Side-chain swaps in a minibinder against Aureimonas heme oxygenase

The starting design is a 65-residue minibinder that meets heme oxygenase from Aureimonas with two helices and the loop between them.

Starting design: DEDEEEEEKQDEVVDVVEEFAEKYKLNPGGIKSFIFLDELLYYYTKNPSLTPSDIEDYLKEIYLR

Target, possibly one domain of the protein: MRDRLRTDTRDAHEALDASFSDMFADASGAQYRRFIAMNREAHEAIEPVLAGSPLGRPGAGGDHADRLDAAQRDAQALGIEPRPASPFPLPRPDIFEAFGIAYVLEGSRLGAKYMLRAINRDERLSGARWPTHYLEASSDARPFTRLLDRMAAEPASEDDMRRATAAADATFRYFRMLCGDDDERTTRA

Co-folded model of the target and the binder:
């Protein structure tokens, strides 16, 4: 299942990475602001879906800071107006769809650690444009590695794998939709 | 699990990526952050014979081609 998810979603996650490739090119923080806005909305929409699913929410039940709460604190610091998240398209996932959704949501954790270190080392990237609560709450990849181990232990039919990859693709498209809606600078308006 | 070795592997992967970016003068924002690093970590943890040099060689193929 993991190899299927990785292979079948490669184009989708690379497209999302491309949207943020200039994040640290200067100190403007415009792409970082979009990154925080996108993640706040995604966590608001998706965490309840996973919590209600047979999988549950990966990383739940620890003393760790809440990623949604951290993103909300960063959005406030950035002056992002709170908006209700758009509905998530898979509100009642089965276990295999939940694997696909969680793969996307949890797969940015080591990337968050890298980004946090990059921000902390660059004097240009400081102050109100670069709040780091969300990255700090996200900077432990163990929930992702445990998710992949859980997936490897689950017997899966070909149809189960198709549902998991379709759910991962839908989740990446959801992230890309959130990314495209919030920045006047990117819309030619 | 909760084992300290898993946490050390995370730091090792990030250290290699940071040293790579410094050595080859890459913009930190040019490093891919969605899925790629977490998948690289998982691969590294499942293949204990791999070394930091092997990870660096892989990064060269991705970023310096």
């Amino acid at each position: 299942m993991r190899d299927r998810l990785r292979t079948d979603t490669r184009d989708a996650h690379e497209a999302l990475d491309a949207s943020f490739s200039d994040m640290f090119a200067d100190a403007s923080g415009a792409q970082y602001r979009r990154f925080i806005a996108m993640n706040r909305e995604a966590h608001e929409a998706i965490e309840p879906v996973l919590a209600g699913s047979p999988l549950g929410r990966p990383g739940a039940g620890g003393d760790h800071a809440d990623r949604l709460d951290a993103a909300q604190r960063d959005a406030q610091a950035l002056g992002i107006e709170p908006r209700p998240a758009s509905p998530f398209p898979l509100p009642r996932p089965d276990i295999f769809e939940a694997f696909g959704i969680a793969y996307v949501l949890e797969g940015s954790r080591l990337g968050a650690k890298y980004m946090l270190r990059a921000i902390n080392r660059d004097e240009r990237l400081s102050g109100a444009r670069w709040p780091t609560h969300y990255l700090e709450a996200s900077s432990d990849a163990r929930p992702f590695t445990r998710l992949l181990d859980r997936m490897a232990a689950e017997p899966a039919s070909e149809d189960d794998m198709r549902r998991a990859t379709a759910a991962a693709d839908a989740t990446f498209r959801y992230f890309r939709m959130l990314c495209g809606d919030d920045d006047e600078r990117t819309t030619r308006a | 699990d909760e084992d300290e070795e898993e946490e050390e592997k995370q730091d090792e992967v990030v250290d290699v990526v940071e040293e790579f970016a410094e050595k080859y003068k890459l913009n930190p924002g040019g490093i891919k952050s969605f899925i790629f690093l977490d998948e690289l970590l998982y691969y590294y943890t499942k293949n204990p014979s791999l070394t930091p040099s092997d990870i660096e060689d892989y990064l060269k193929e991705i970023y310096l081609r």

The binder's first helix lies across target L110 and Y114, with acidic side chains facing target K113, R117 and R121. Its loop runs past target H13, D17 and G107, and its second helix reaches from target L110 to R2 and D149. All structures and effects described here come from computation, not experiment. Each step is compared with the parent, the best design up to that point.

1. Predicted affinity after L41F is about unchanged, and the parent stays. In the second helix, binder L41 rests against target L110 and T145. Phenylalanine keeps both and adds target A141, but binder V17 and I31 lose their packing with target Y114, which may offset the gain.

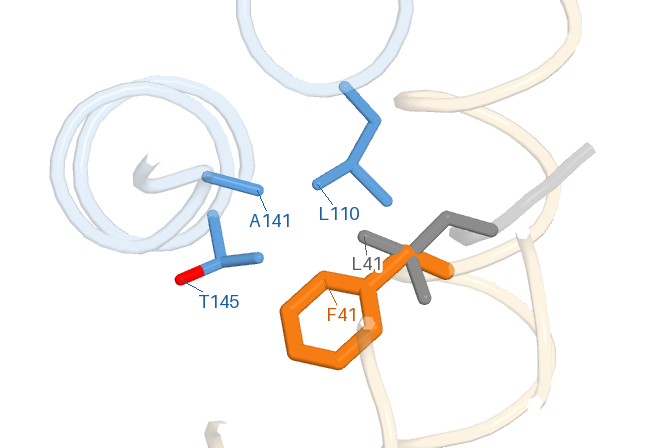
L41F, with the old side chain in gray, the new one in orange, and target L110, A141 and T145 in blue. Each close-up shows one of several predicted models, with close polar atoms joined by dashes; the text counts only contacts that most of the models share.

2. F36Y is expected to make the binder neither tighter nor looser, and is not kept. Binder F36, in the second helix, only grazes target H13. Tyrosine packs against target R6 and H13 and hydrogen-bonds to target E14, yet these added contacts bring no evident benefit.

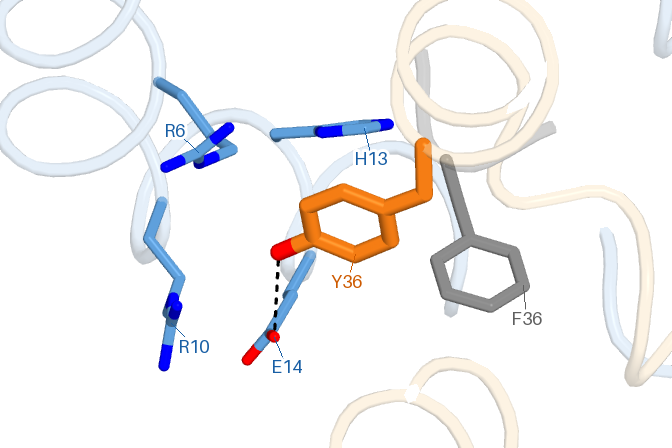
F36Y beside target R6, R10, H13 and E14.

3. Our model estimates that Q10D greatly diminishes binding, and the swap is dropped. In the first helix, binder Q10 lies against target L110 and A141 and hydrogen-bonds to target D140 and the A141 backbone. The variant cannot be placed reliably, so its contacts are unknown. Aspartate is shorter, lacks the amide donor and may be repelled by target D140.

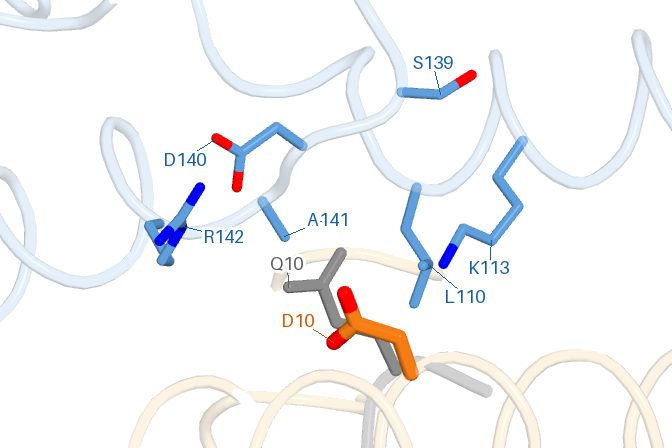
Q10D with target L110, K113, D140, A141 and R142.

4. Computed affinity after D38N is reduced, so the aspartate stays. Binder D38, in the second helix, hydrogen-bonds to the backbone of target R109 and L110. Asparagine bonds to the backbone of target G107 and L110 instead, losing R109. A carboxylate accepts hydrogen bonds through both oxygens and probably suits this run of backbone NH groups better.

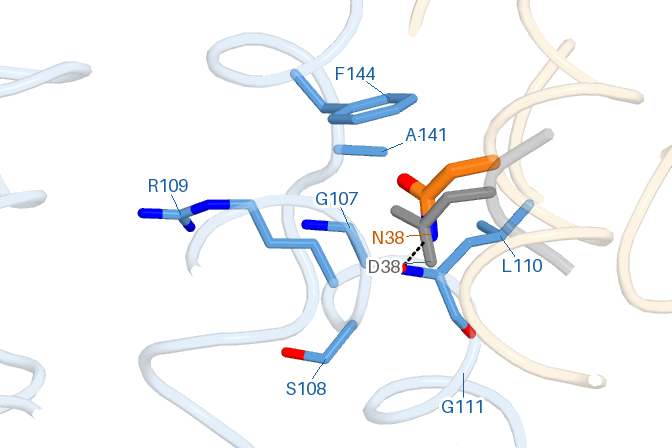
D38N with target G107, R109, L110 and F144.

5. K32P is predicted to make a tighter binder, which becomes the parent. In the loop, binder K32 brushes target E14 and D17, and proline brushes only D17. Elsewhere, binder D3 gains a salt bridge with target R146. The local contacts explain little; proline may help by restricting the loop's backbone.

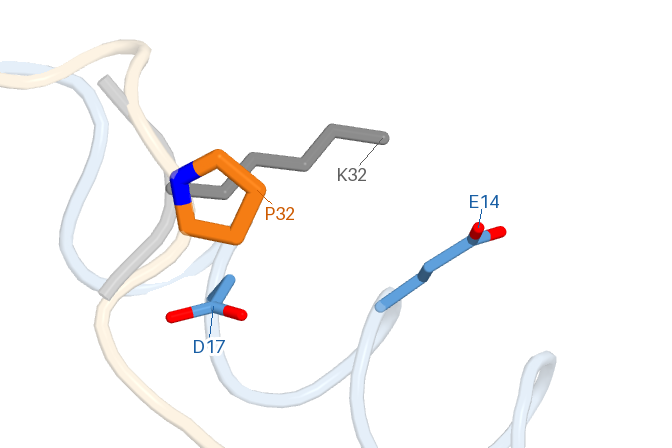
K32P near target E14 and D17.

6. Our model estimates that F34S diminishes binding, and the parent stands. Binder F34 extends from the loop to pack among target L16, D17, F35 and S108. Serine makes only glancing contact with target D17, G107 and G111, and the loop loses backbone hydrogen bonds to target H13 and D17. The small polar group probably leaves a largely hydrophobic pocket unfilled.

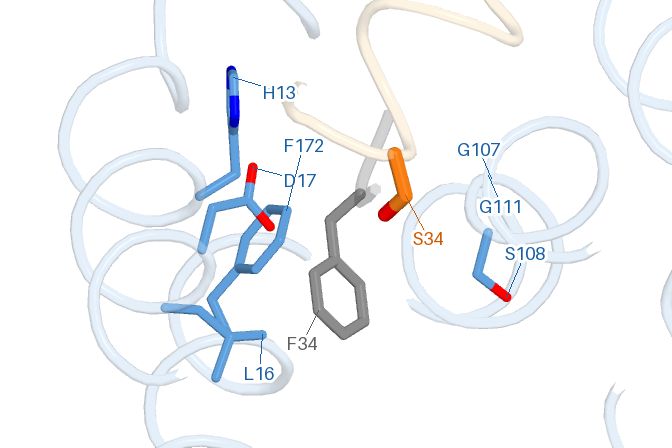
F34S with target H13, L16, D17, G107, S108 and G111.

7. Predicted affinity after D11Y is reduced, and the swap is discarded. Binder D11, in the first helix, forms salt bridges with target K113 and R117, whereas tyrosine merely leans on K113. Binder D3 and E6 also lose salt bridges with target R146. This basic patch appears to prefer a negative charge to an aromatic ring.

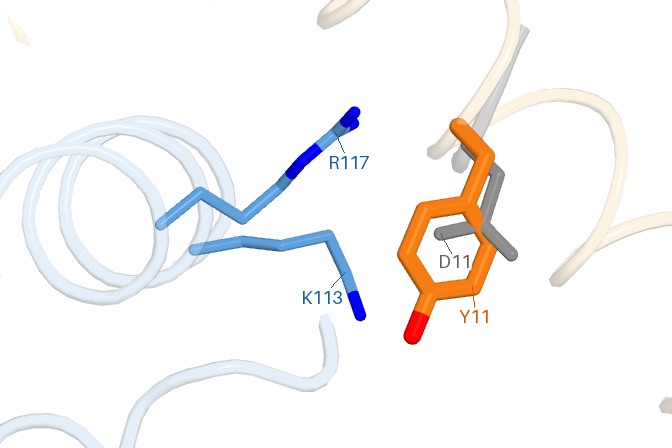
D11Y beside target K113 and R117.

8. A21V is expected to tighten binding and is carried forward with K32P. At this first-helix position, alanine and valine alike scarcely reach target Y114. The gains appear in the loop: binder N27 hydrogen-bonds to the backbone of target S21, binder P28 meets target F24, and binder F34 meets target M38. The larger side chain may act indirectly, by adjusting how the loop sits.

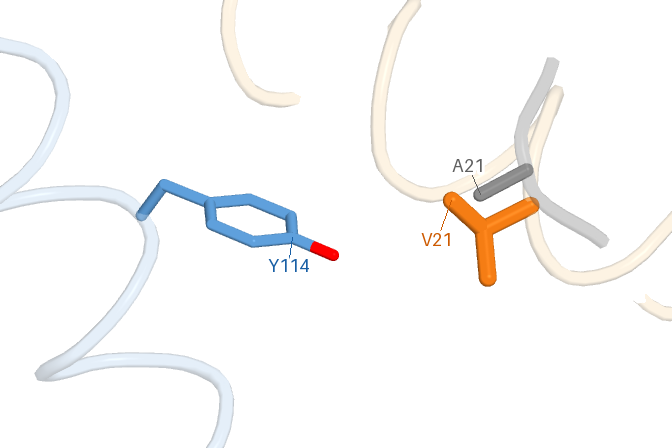
A21V near target Y114.

9. Our model estimates that E7K boosts binding, and it joins K32P and A21V in the parent. Binder E7, in the first helix, forms a salt bridge with target R142. Lysine packs against that arginine, bringing like charges together, while binder S33 loses a hydrogen bond to target D17 and its packing with target M115. These contacts do not explain the improvement.

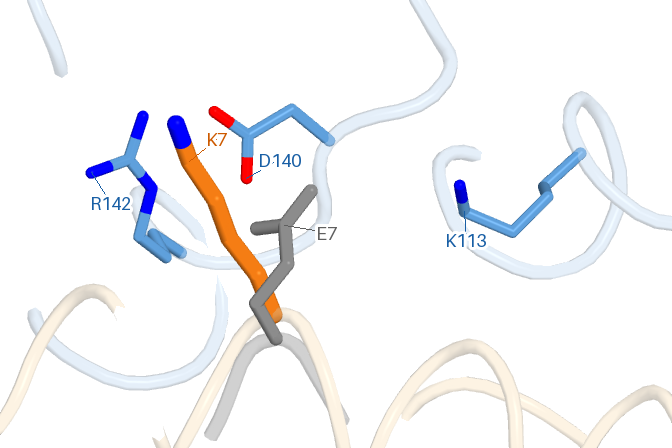
E7K with target K113, D140 and R142.

10. Modelled affinity after V17W is sharply reduced, so valine is retained. Both side chains pack from the first helix against target Y114. With tryptophan, however, binder P28 trades its backbone hydrogen bond to that tyrosine for packing, binder I31 shifts from it to target F20, and binder N27 releases target S21. The bulky indole plausibly crowds the loop out of position.

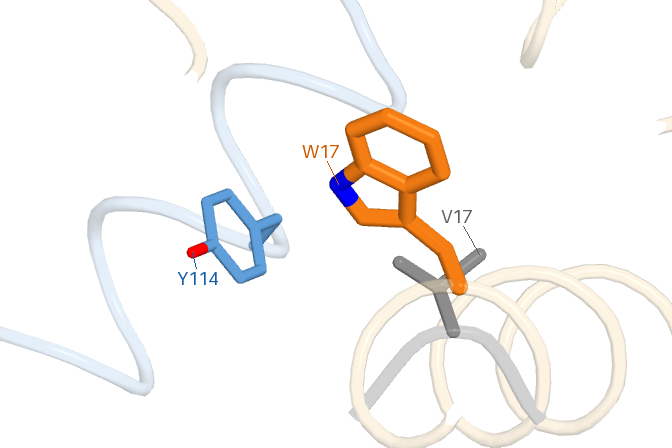
V17W beside target Y114.

11. F34V is predicted to make a looser binder and is set aside. In the current parent, binder F34 contacts target L16, D17, F35, M38, S108, F172 and F175. Valine supports backbone hydrogen bonds to target H13 and D17 but packs only against target D17 and F172. It is hydrophobic, but apparently too short to fill the pocket.

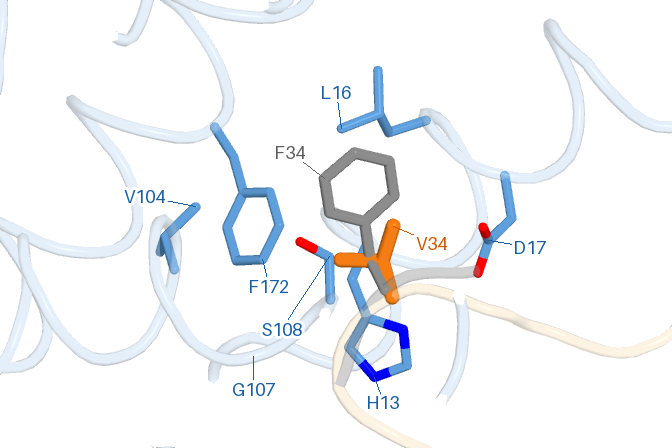
F34V with target H13, L16, D17, S108 and F172.

12. Our model estimates that F34Y leaves binding about the same, and the parent keeps phenylalanine. Tyrosine preserves the packing with target L16, D17, S108, F172 and F175, gives up target F35 and M38, and adds a hydrogen bond to target N39. The pocket seems to accept a similar ring whose hydroxyl can find a partner.

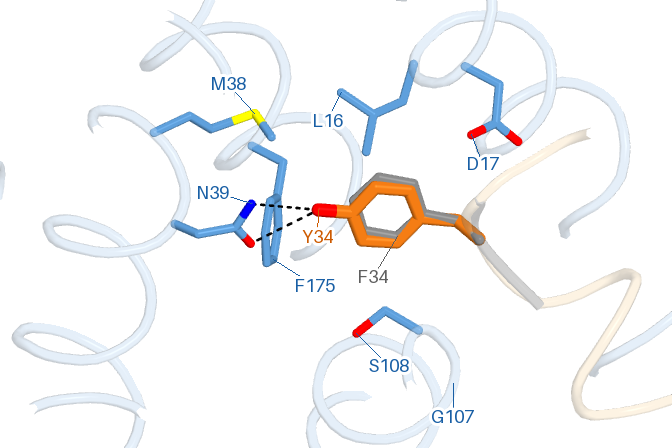
F34Y with target L16, D17, M38, N39, S108 and F175.

13. Computed affinity after L37N is greatly reduced, and leucine stays. Binder L37, in the second helix, sits against target L110 and Y114. Asparagine leaves both and only skims target R6, H13, Y103, G107 and F144. Binder F36 moves onto target L110, while binder V14 loses it. Removing this hydrophobic anchor appears to reseat the helix.

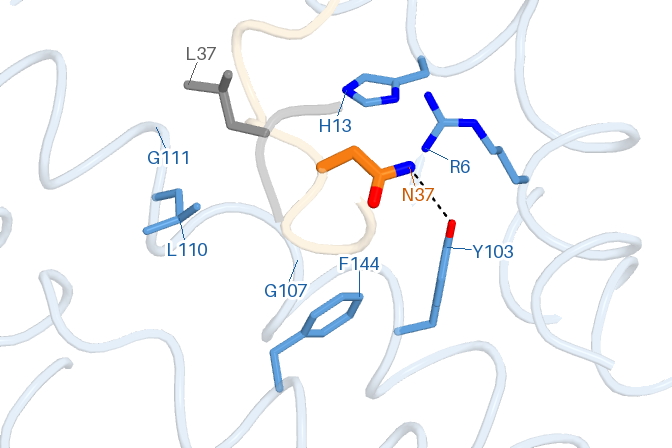
L37N with target R6, H13, Y103, G107, L110 and F144.

14. F34S, now made in a parent that also carries A21V and E7K, is again expected to loosen binding and is not kept. This time serine packs against and hydrogen-bonds to target H13, but the ring's pocket contacts are gone, as is the backbone bond from binder S33 to target D17. The new polar contact seems a poor substitute for a buried ring.

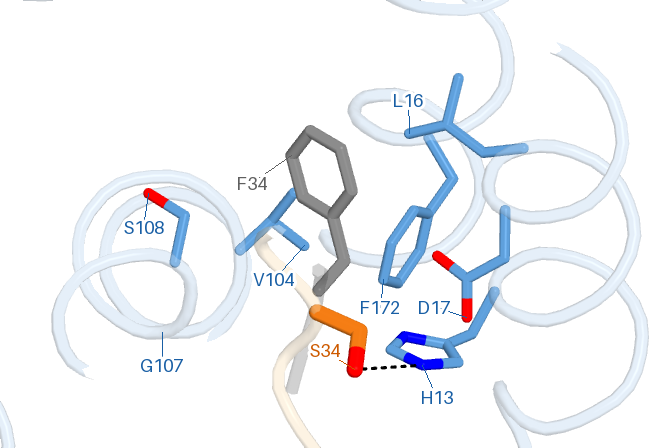
F34S with target H13, L16, D17, S108 and F172.

15. Our model estimates that F34W diminishes binding, and the parent is unchanged. Tryptophan retains every contact of binder F34 and adds target F20, so the contacts alone do not account for the loss. Taken with the serine, valine and tyrosine results, this suggests a pocket sized for a single ring.

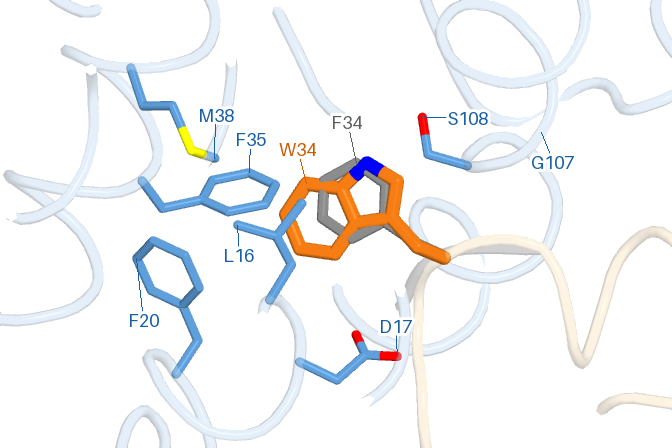
F34W with target L16, D17, F20, F35, M38 and S108.

16. Predicted affinity after D38N, repeated in the current parent, is greatly reduced, and the swap is dropped. Asparagine again exchanges the backbone hydrogen bond with target R109 for one with target G107. Here binder F34 also loses target M38 and F172, and binder P32 loses target D17. This spread into the loop may explain why the penalty is larger than in step 4.

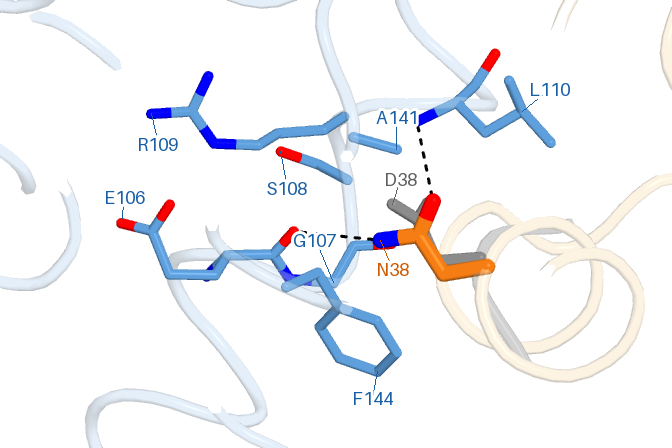
D38N with target G107, S108, R109, L110 and F144.

The best design is the one from step 9, carrying E7K, A21V and K32P. It is predicted to bind far better than the starting design, and its interface is modelled with confidence.

Final design: DEDEEEKEKQDEVVDVVEEFVEKYKLNPGGIPSFIFLDELLYYYTKNPSLTPSDIEDYLKEIYLR

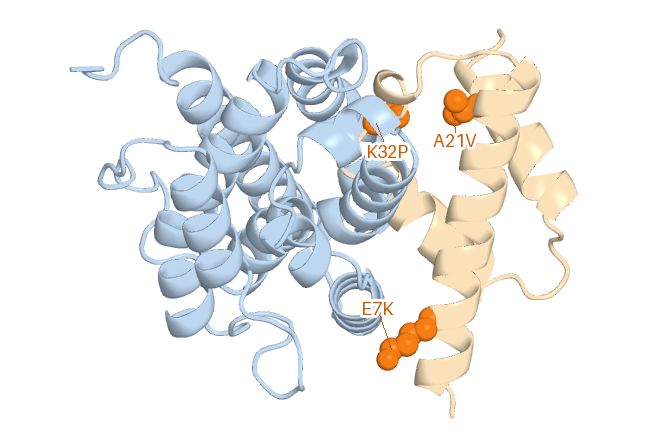
The final complex, with the target in pale blue, the binder in pale orange, and the E7K, A21V and K32P side chains as orange spheres.

Against this target, the predictions favor a binder with a single aromatic ring, phenylalanine or tyrosine, at position 34, and a hydrophobic leucine at 37 against target L110 and Y114. The preferred polar anchors are aspartate at 38 for the backbone of target R109 and L110, glutamine at 10 for target D140 and A141, and an acid at 11 for target K113 and R117. Around this core they favor proline at 32, valine at 21 and lysine at 7, whose benefits may be indirect, while larger side chains at 36 and 41 bring no clear gain. They disfavor serine, valine or tryptophan at 34, tryptophan in place of the compact valine at 17, aspartate at 10, polar asparagine at 37, and loss of the negative charge at 11 or 38.